Nanobody variants against a Panacea domain-containing protein

The target was a Panacea domain-containing protein from Pseudomonadota.

Target sequence: MTSAIAVAQAFLDLAAKEGRSLTNMQLQKLVFFSHGIHLAAFGEALIHDPVKAWDFGPVIPPLYEKLQRFGRGDVARELAPETRDTLDPAGKEFQAIRAVWKAYGKKDGWSLSEISHLDGSPWDEIWNKRRMRYCEIPNDLIRSYYSDRVKHTGTSQVA

Starting nanobody, numbered sequentially along the chain: EVQLVESGGGLVQPGGSLRLSCAASGFSRSFKDMGWFRQAPGQEREFVALIYTDGKDTDYSDSAKGRFTISRDNAKNTVYLQMNSLKPEDTGVYFCAATQISEGDSRFILSIHWGQGTQVTVSS

The predicted pose of the binder on its target:
Amino acid sequence: MTSAIAVAQAFLDLAAKEGRSLTNMQLQKLVFFSHGIHLAAFGEALIHDPVKAWDFGPVIPPLYEKLQRFGRGDVARELAPETRDTLDPAGKEFQAIRAVWKAYGKKDGWSLSEISHLDGSPWDEIWNKRRMRYCEIPNDLIRSYYSDRVKHTGTSQVA
Amino acid sequence: EVQLVESGGGLVQPGGSLRLSCAASGFSRSFKDMGWFRQAPGQEREFVALIYTDGKDTDYSDSAKGRFTISRDNAKNTVYLQMNSLKPEDTGVYFCAATQISEGDSRFILSIHWGQGTQVTVSS
């Protein structure tokens, strides 16, 4: 497990290699999606921070607080450079981060928010169906939803 | 086509050791991140260990740290799991797995290819 801020710095580094910047809304969603894929693929949480259901989708409050000063604009490329040592670029955490970057890294914050709002999504369940607004989205719910985004092949398939 | 063939499972006393092997074939030009998962009866399949394509970087579950060592022999396309200080709670089917970031416009974000599994039983 790592912090949401460490994962956000990893996304900022990936974006910088492509000459791109990211916003608060983009980072909230990319970190959330990475957490979901890591749970689904490895059965372990990526981040130790809580994920909450807010108006614009899943939000990680410690990360939100860190990013508030950028408003709706681009986040600084050196948000938390000291966190780079907490993630192994060859590790499973970074595999989830790179996989999410490939799938979603070019989408804007509104598109990512819309994806996080899809019917039956973890946010939709908490926010709309259970009406537990501003409450935590449980990891079991996140894991279950993102299991459909992990392909299983071979002689022993997931039961 | 990718094939993963596990071997080395068996019955062992608590405190004992086993070495699992996973022979991989059918990978094109890229060697994938490979690892081990396990499943006890009535439980979900859980992560144990992963070794990355460079053959040096590794990751372990909390239950495996300090007791298990994953390694790779690129000449044989084989991944090993050395399991020491085995406990009854380590009992289960151990699956070799290869993980890969999904291609292009796939609905999938990540792919896991599984072997058949090999039984490990730690009996007191």
């Amino acid at each position: 497990m790592t912090s949401a801020i460490a994962v956000a710095q990893a996304f900022l580094d990936l974006a910088a290699k492509e000459g791109r910047s990211l916003t608060n809304m983009q980072l909230q969603k990319l970190v959330f999606f990475s957490h979901g894929i890591h749970l689904a693929a490895f059965g372990e949480a990526l981040i130790h921070d809580p994920v909450k259901a807010w108006d614009f989708g899943p939000v990680i409050p410690p990360l939100y607080e860190k990013l508030q000063r950028f408003g709706r604009g681009d986040v600084a490329r050196e948000l938390a450079p000291e966190t780079r040592d907490t993630l192994d670029p060859a590790g499973k955490e970074f595999q989830a981060i790179r996989a999410v970057w490939k799938a979603y890294g070019k989408k804007d914050g509104w598109s990512l928010s819309e994806i996080s709002h899809l019917d039956g999504s973890p946010w939709d369940e908490i926010w709309n169906k259970r009406r537990m607004r501003y409450c935590e989205i449980p990891n079991d719910l996140i894991r279950s939803y993102y299991s459909d985004r992990v392909k299983h092949t071979g002689t022993s398939q997931v039961a | 086509e990718v094939q993963l063939v596990e071997s080395g499972g068996g019955l062992v006393q608590p405190g004992g050791s086993l070495r699992l092997s996973c022979a991989a074939s059918g990978f094109s030009r890229s060697f994938k991140d490979m690892g081990w998962f396990r499943q006890a009866p009535g439980q979900e399949r859980e992560f144990v260990a992963l070794i990355y394509t460079d053959g040096k970087d590794t990751d372990y579950s909390d239950s495996a740290k300090g007791r298990f060592t994953i390694s790779r022999d690129n000449a044989k396309n084989t991944v090993y799991l050395q399991m020491n200080s085995l406990k009854p709670e380590d009992t289960g089917v151990y699956f070799c797995a290869a993980t890969q970031i999904s291609e292009g416009d796939s609905r999938f974000i990540l792919s896991i290819h599984w072997g058949q599994g090999t039984q490990v039983t730690v009996s007191s």

All structures and binding outcomes here were predicted by a model, not measured.

The first trial made the swap L110Y in CDR3, and the nanobody became far more likely to bind, by the model. Leu110 had rested against target Ile37, Phe42 and Gln95. Tyr110 lay against target Ala41 and Phe42, kept the backbone hydrogen bond to Lys151 and added one to Arg149. The ring may fit this hydrophobic patch better, outweighing losses elsewhere such as binder Asp59's salt bridge to target Lys92. This variant became the parent, the design to build on and beat.

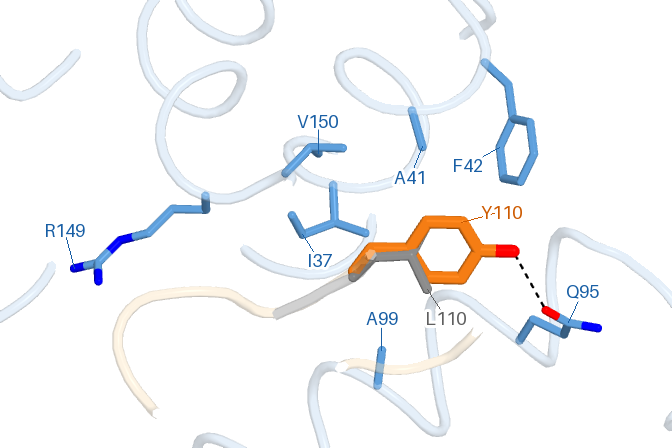
L110Y near target Ala41 and Phe42, with the old side chain gray, the new one orange and target residues blue. Here and below, any dashes link polar atoms that lie close in one sampled model; the discussion ignores those that don't recur across predictions.

Trial 2, I101R in CDR3, was far inferior to the parent by the score. Ile101 had leaned on Arg98 and Ala99 in a target helix, and the variant could not be placed reliably. A positive charge beside target Arg98 and Lys102 may have been repelled.

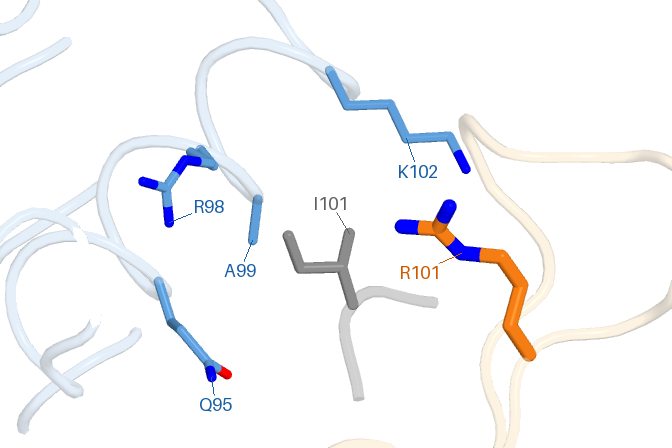
I101R laid onto the parent's pose, near target Arg98, Ala99 and Lys102.

With L50D/D57N/D59W in CDR2, trial 3 was far less likely to bind, by the model. In the parent, Leu50 grazed target Phe42 and Lys92, Asp57 sat near target Asp88, and Asp59 hydrogen-bonded to the target backbone at Lys92. No dependable complex emerged, and no single swap could be blamed.

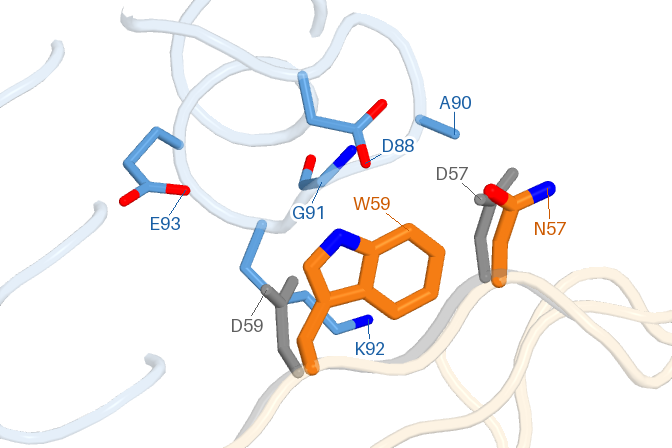
D57N and D59W beside target Asp88, Lys92 and Glu93.

Trial 4 combined D59S/I101P/E103T and came out inferior by the score. Ser59 kept the bond to target Lys92's backbone. In CDR3, however, Pro101 touched target Ala99 but not Arg98, and Thr103 gave up the salt bridge to target Lys102. A looser hold on that helix is one possible explanation.

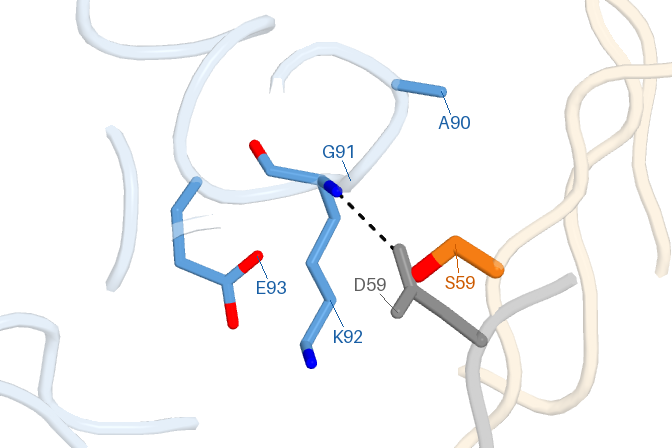
D59S beside target Gly91 and Lys92.

By the model, R107G/I112A/H113Y in trial 5 made binding far less likely. These CDR3 positions had lined a target strand: Arg107 bonded to target Arg149, Ile112 lay against target Ala41 and Val150, and His113 bonded to target Thr153. The variant's placement was uncertain, perhaps because the swaps together unsettled this pairing.

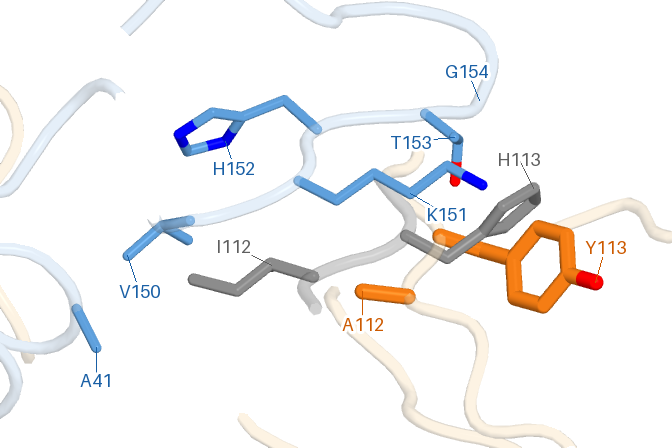
I112A and H113Y laid onto the parent's pose, near target Ala41, Val150 and Thr153.

Trial 6, D57L/D59P/Y110L, was far inferior by the score. It removed the two CDR2 aspartates facing target Ala90 and Lys92, along with the ring against target Ala41 and Phe42, and gave no trustworthy complex. Undoing the first swap probably contributed, and proline may have strained the binder's backbone.

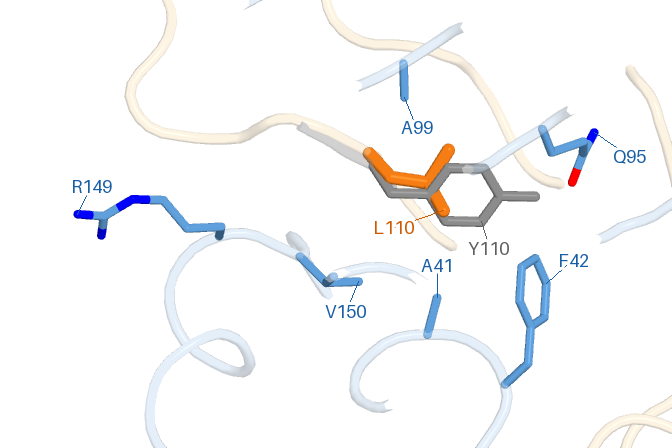
Y110L among target Ala41, Phe42 and Gln95.

Trial 7 brought D33F/D57Y/T99M, one swap in each CDR, and was superior by the score. Phe33 replaced a hydrogen bond to target Gln95 with packing. Tyr57 spread over target Asp88, Ala90 and Gly91, removing a negative charge from beside Asp88, while Met99 only brushed target Phe42. Binder Asp59 also regained its salt bridge to target Lys92. Broader packing and less repulsion plausibly helped, but the credit belonged to the set, which was carried forward as the new parent.

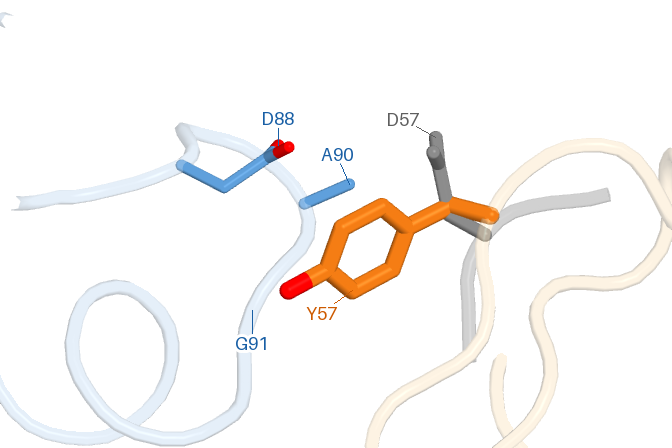
D57Y against target Asp88, Ala90 and Gly91.

In trial 8, I112Q left the nanobody far less likely to bind, by the model. Ile112 had nestled against target Ala41 and Val150 while its backbone paired with target Lys151 and Thr153. The variant found no reliable position; a polar amide probably suits those nonpolar neighbors poorly.

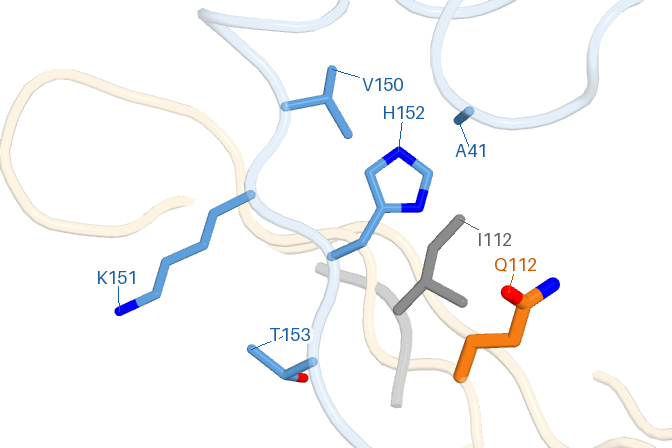
I112Q near target Ala41 and Val150.

Trial 9 made Y110L alone, which was inferior by the score. Leucine reached target Ile37 and kept the backbone bond to Lys151. It lost the tyrosine's contacts with target Ala41 and Phe42, its hydrogen bond to Gln95 and its backbone bond to Arg149. This agreed with the first trial, now in a different parent.

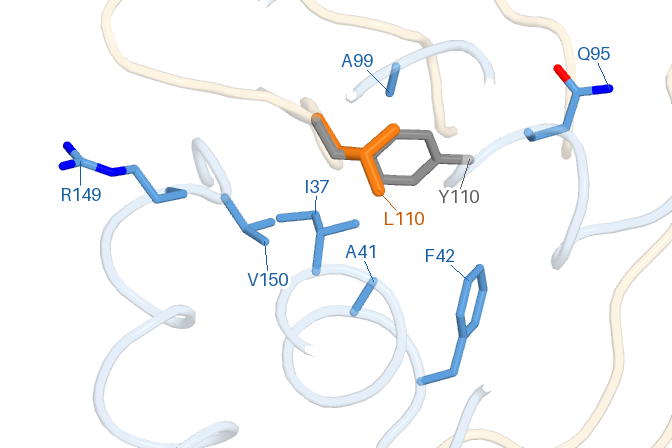
Y110L with target Ile37, Ala41, Phe42 and Gln95.

Y110H, in trial 10, proved far inferior by the score. The model could not settle on a complex, so the new contacts were unknown. Histidine is smaller and more polar than tyrosine, which suggests that target Ala41 and Phe42 call for hydrophobic bulk and not merely a ring.

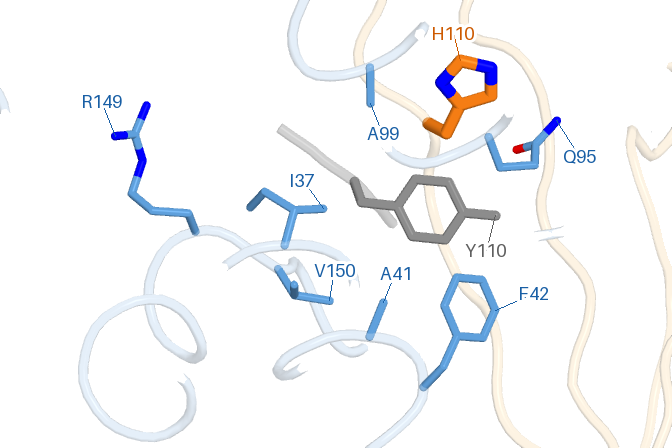
Y110H laid onto the parent's pose, near target Ala41 and Phe42.

Trial 11, S106G in CDR3, was far less likely to bind, by the model, and could not be positioned with confidence. Ser106 had made a backbone hydrogen bond with target Arg149, which alone hardly explains so large a drop. Glycine may have left the loop too flexible.

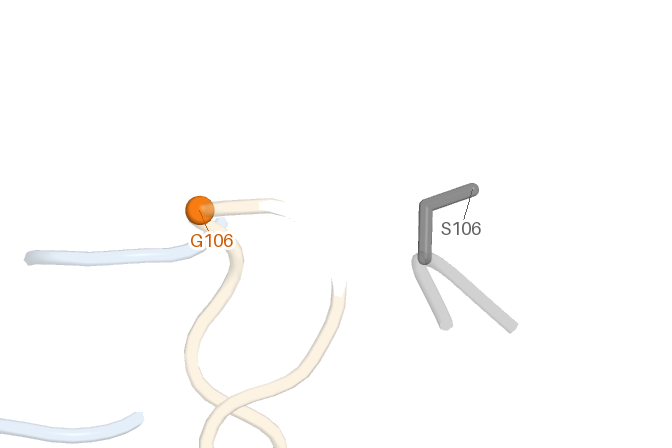
S106G laid onto the parent's pose, with no target residue close enough to draw.

Trial 12 made Y57T and was about level by the score, so the parent stayed. Threonine touched only Ala90 of the target loop, where tyrosine had also covered Asp88 and Gly91. The ring's extra reach therefore seemed dispensable.

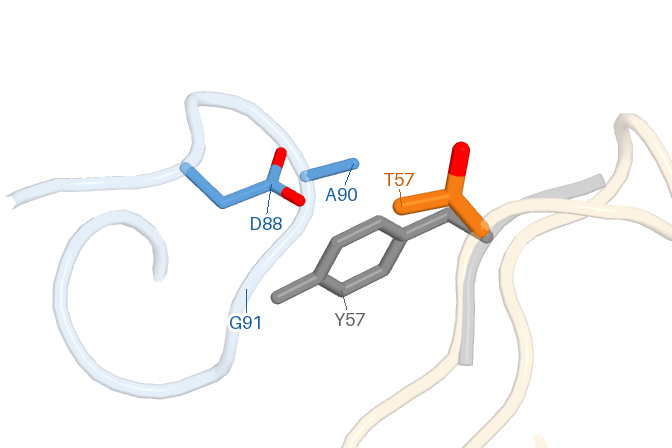
Y57T beside target Asp88, Ala90 and Gly91.

By the score, S111Y in trial 13 was inferior. This CDR3 serine had scarcely reached target Lys151, whereas tyrosine lay against it. Packing grew elsewhere too, but backbone hydrogen bonds from framework Arg45 and Gly115 to target Arg143 and Ser156, respectively, disappeared. The larger residue may have shifted how the nanobody sat.

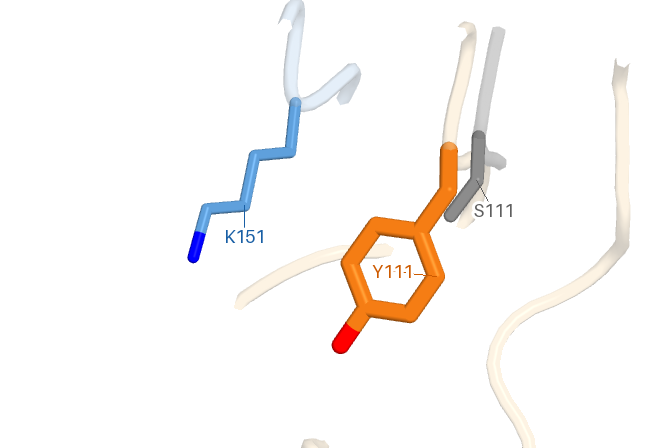
S111Y next to target Lys151.

Trial 14, I112L, was about as likely to bind as the parent, by the model, and was not kept. Leucine preserved the contact with target Ala41 and the backbone pairing with Lys151 and Thr153. Contact with target Val150 was lost, as was binder Tyr110's bond to target Arg149, yet a similarly sized hydrophobic residue apparently sufficed.

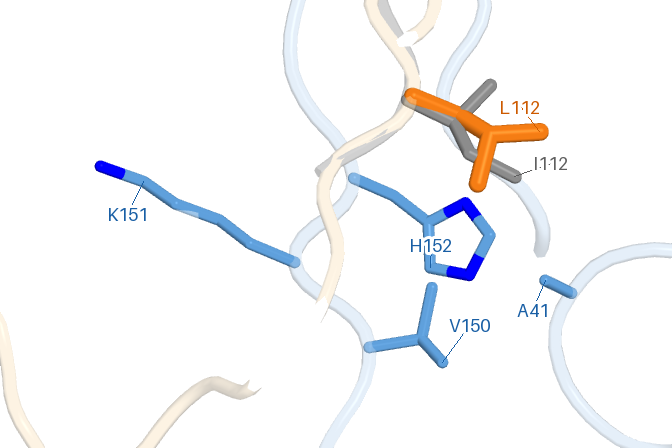
I112L near target Ala41, Val150 and Lys151.

I112A followed in trial 15 and was far inferior by the score, with no credible complex. A methyl group is probably too small to fill the space by target Ala41 and Val150. This swap alone could have accounted for trial 5, although the parent there was different.

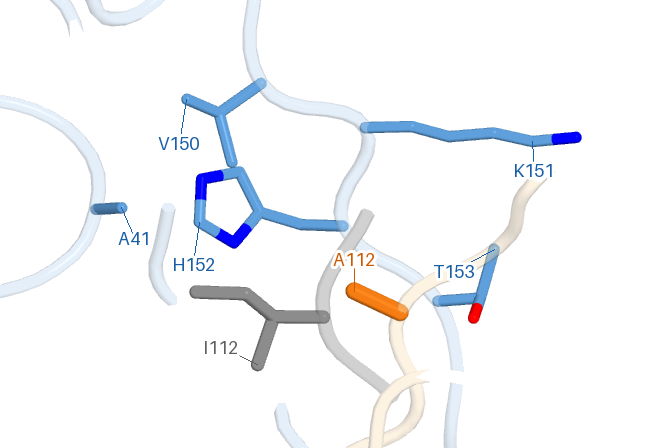
I112A laid onto the parent's pose, near target Ala41 and Val150.

Trial 16 made Y52N in CDR2, and the nanobody was more likely to bind, by the model. Tyr52 had rested on target Ala90, which asparagine only skimmed, so the contacts did not explain the gain. This variant became the parent.

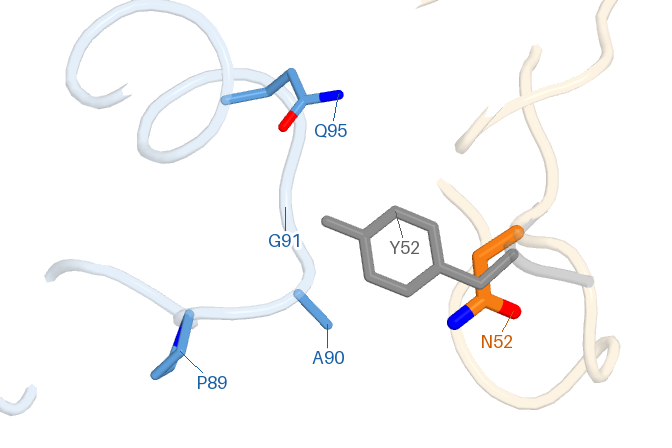
Y52N beside target Pro89, Ala90 and Gly91.

Trial 17, E103D in CDR3, was essentially unchanged by the score and was not carried forward. Glu103 had hardly met target Lys102, while aspartate formed a salt bridge with it. Such pairs often add little when exposed to water, which may have been the case here.

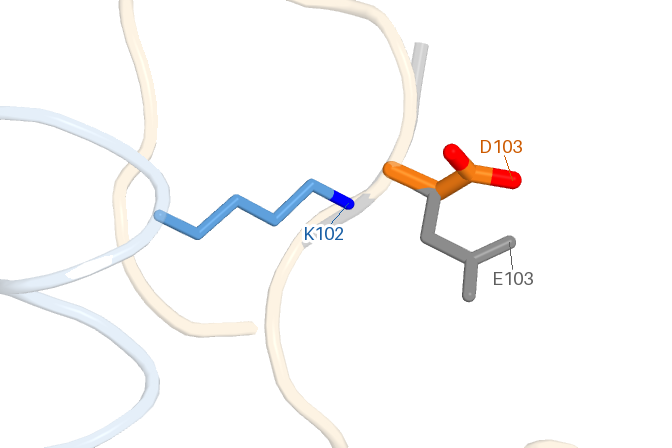
E103D next to target Lys102.

The best design overall came from trial 16 and carried D33F/Y52N/D57Y/T99M/L110Y. By the model, it was far more likely to bind than the start, and its interface was predicted with confidence.

Final sequence: EVQLVESGGGLVQPGGSLRLSCAASGFSRSFKFMGWFRQAPGQEREFVALINTDGKYTDYSDSAKGRFTISRDNAKNTVYLQMNSLKPEDTGVYFCAAMQISEGDSRFIYSIHWGQGTQVTVSS

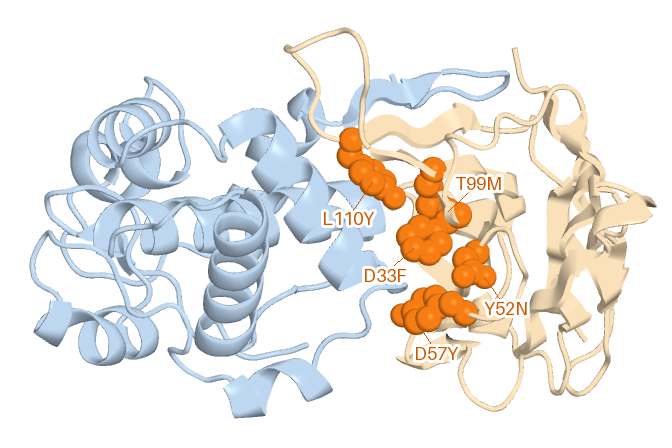
The whole final complex, with the target pale blue, the binder pale orange and side chains that differ from the start as orange spheres.

Taken together, the predictions favored a CDR3 that paired backbone to backbone with the target from Arg149 to Thr153, through binder Ile109, Tyr110 and Ile112, with framework Trp114 and Gly115 extending the pairing. The side chains facing target Ala41, Phe42 and Val150 showed the clearest preferences. Binder position 110 favored tyrosine over leucine and especially histidine, and position 112 needed a sizable aliphatic residue, isoleucine or leucine.

Around that core, the predictions favored binder Ile101 against the target helix, serine at 106 and 111, and asparagine over tyrosine at 52. Phe33, Tyr57 and Met99 helped as a group, though threonine served about as well at 57, and either acidic residue suited 103. The things to avoid, by the model, were arginine at 101, glycine at 106, a bulky ring at 111, and a small or polar residue at 112.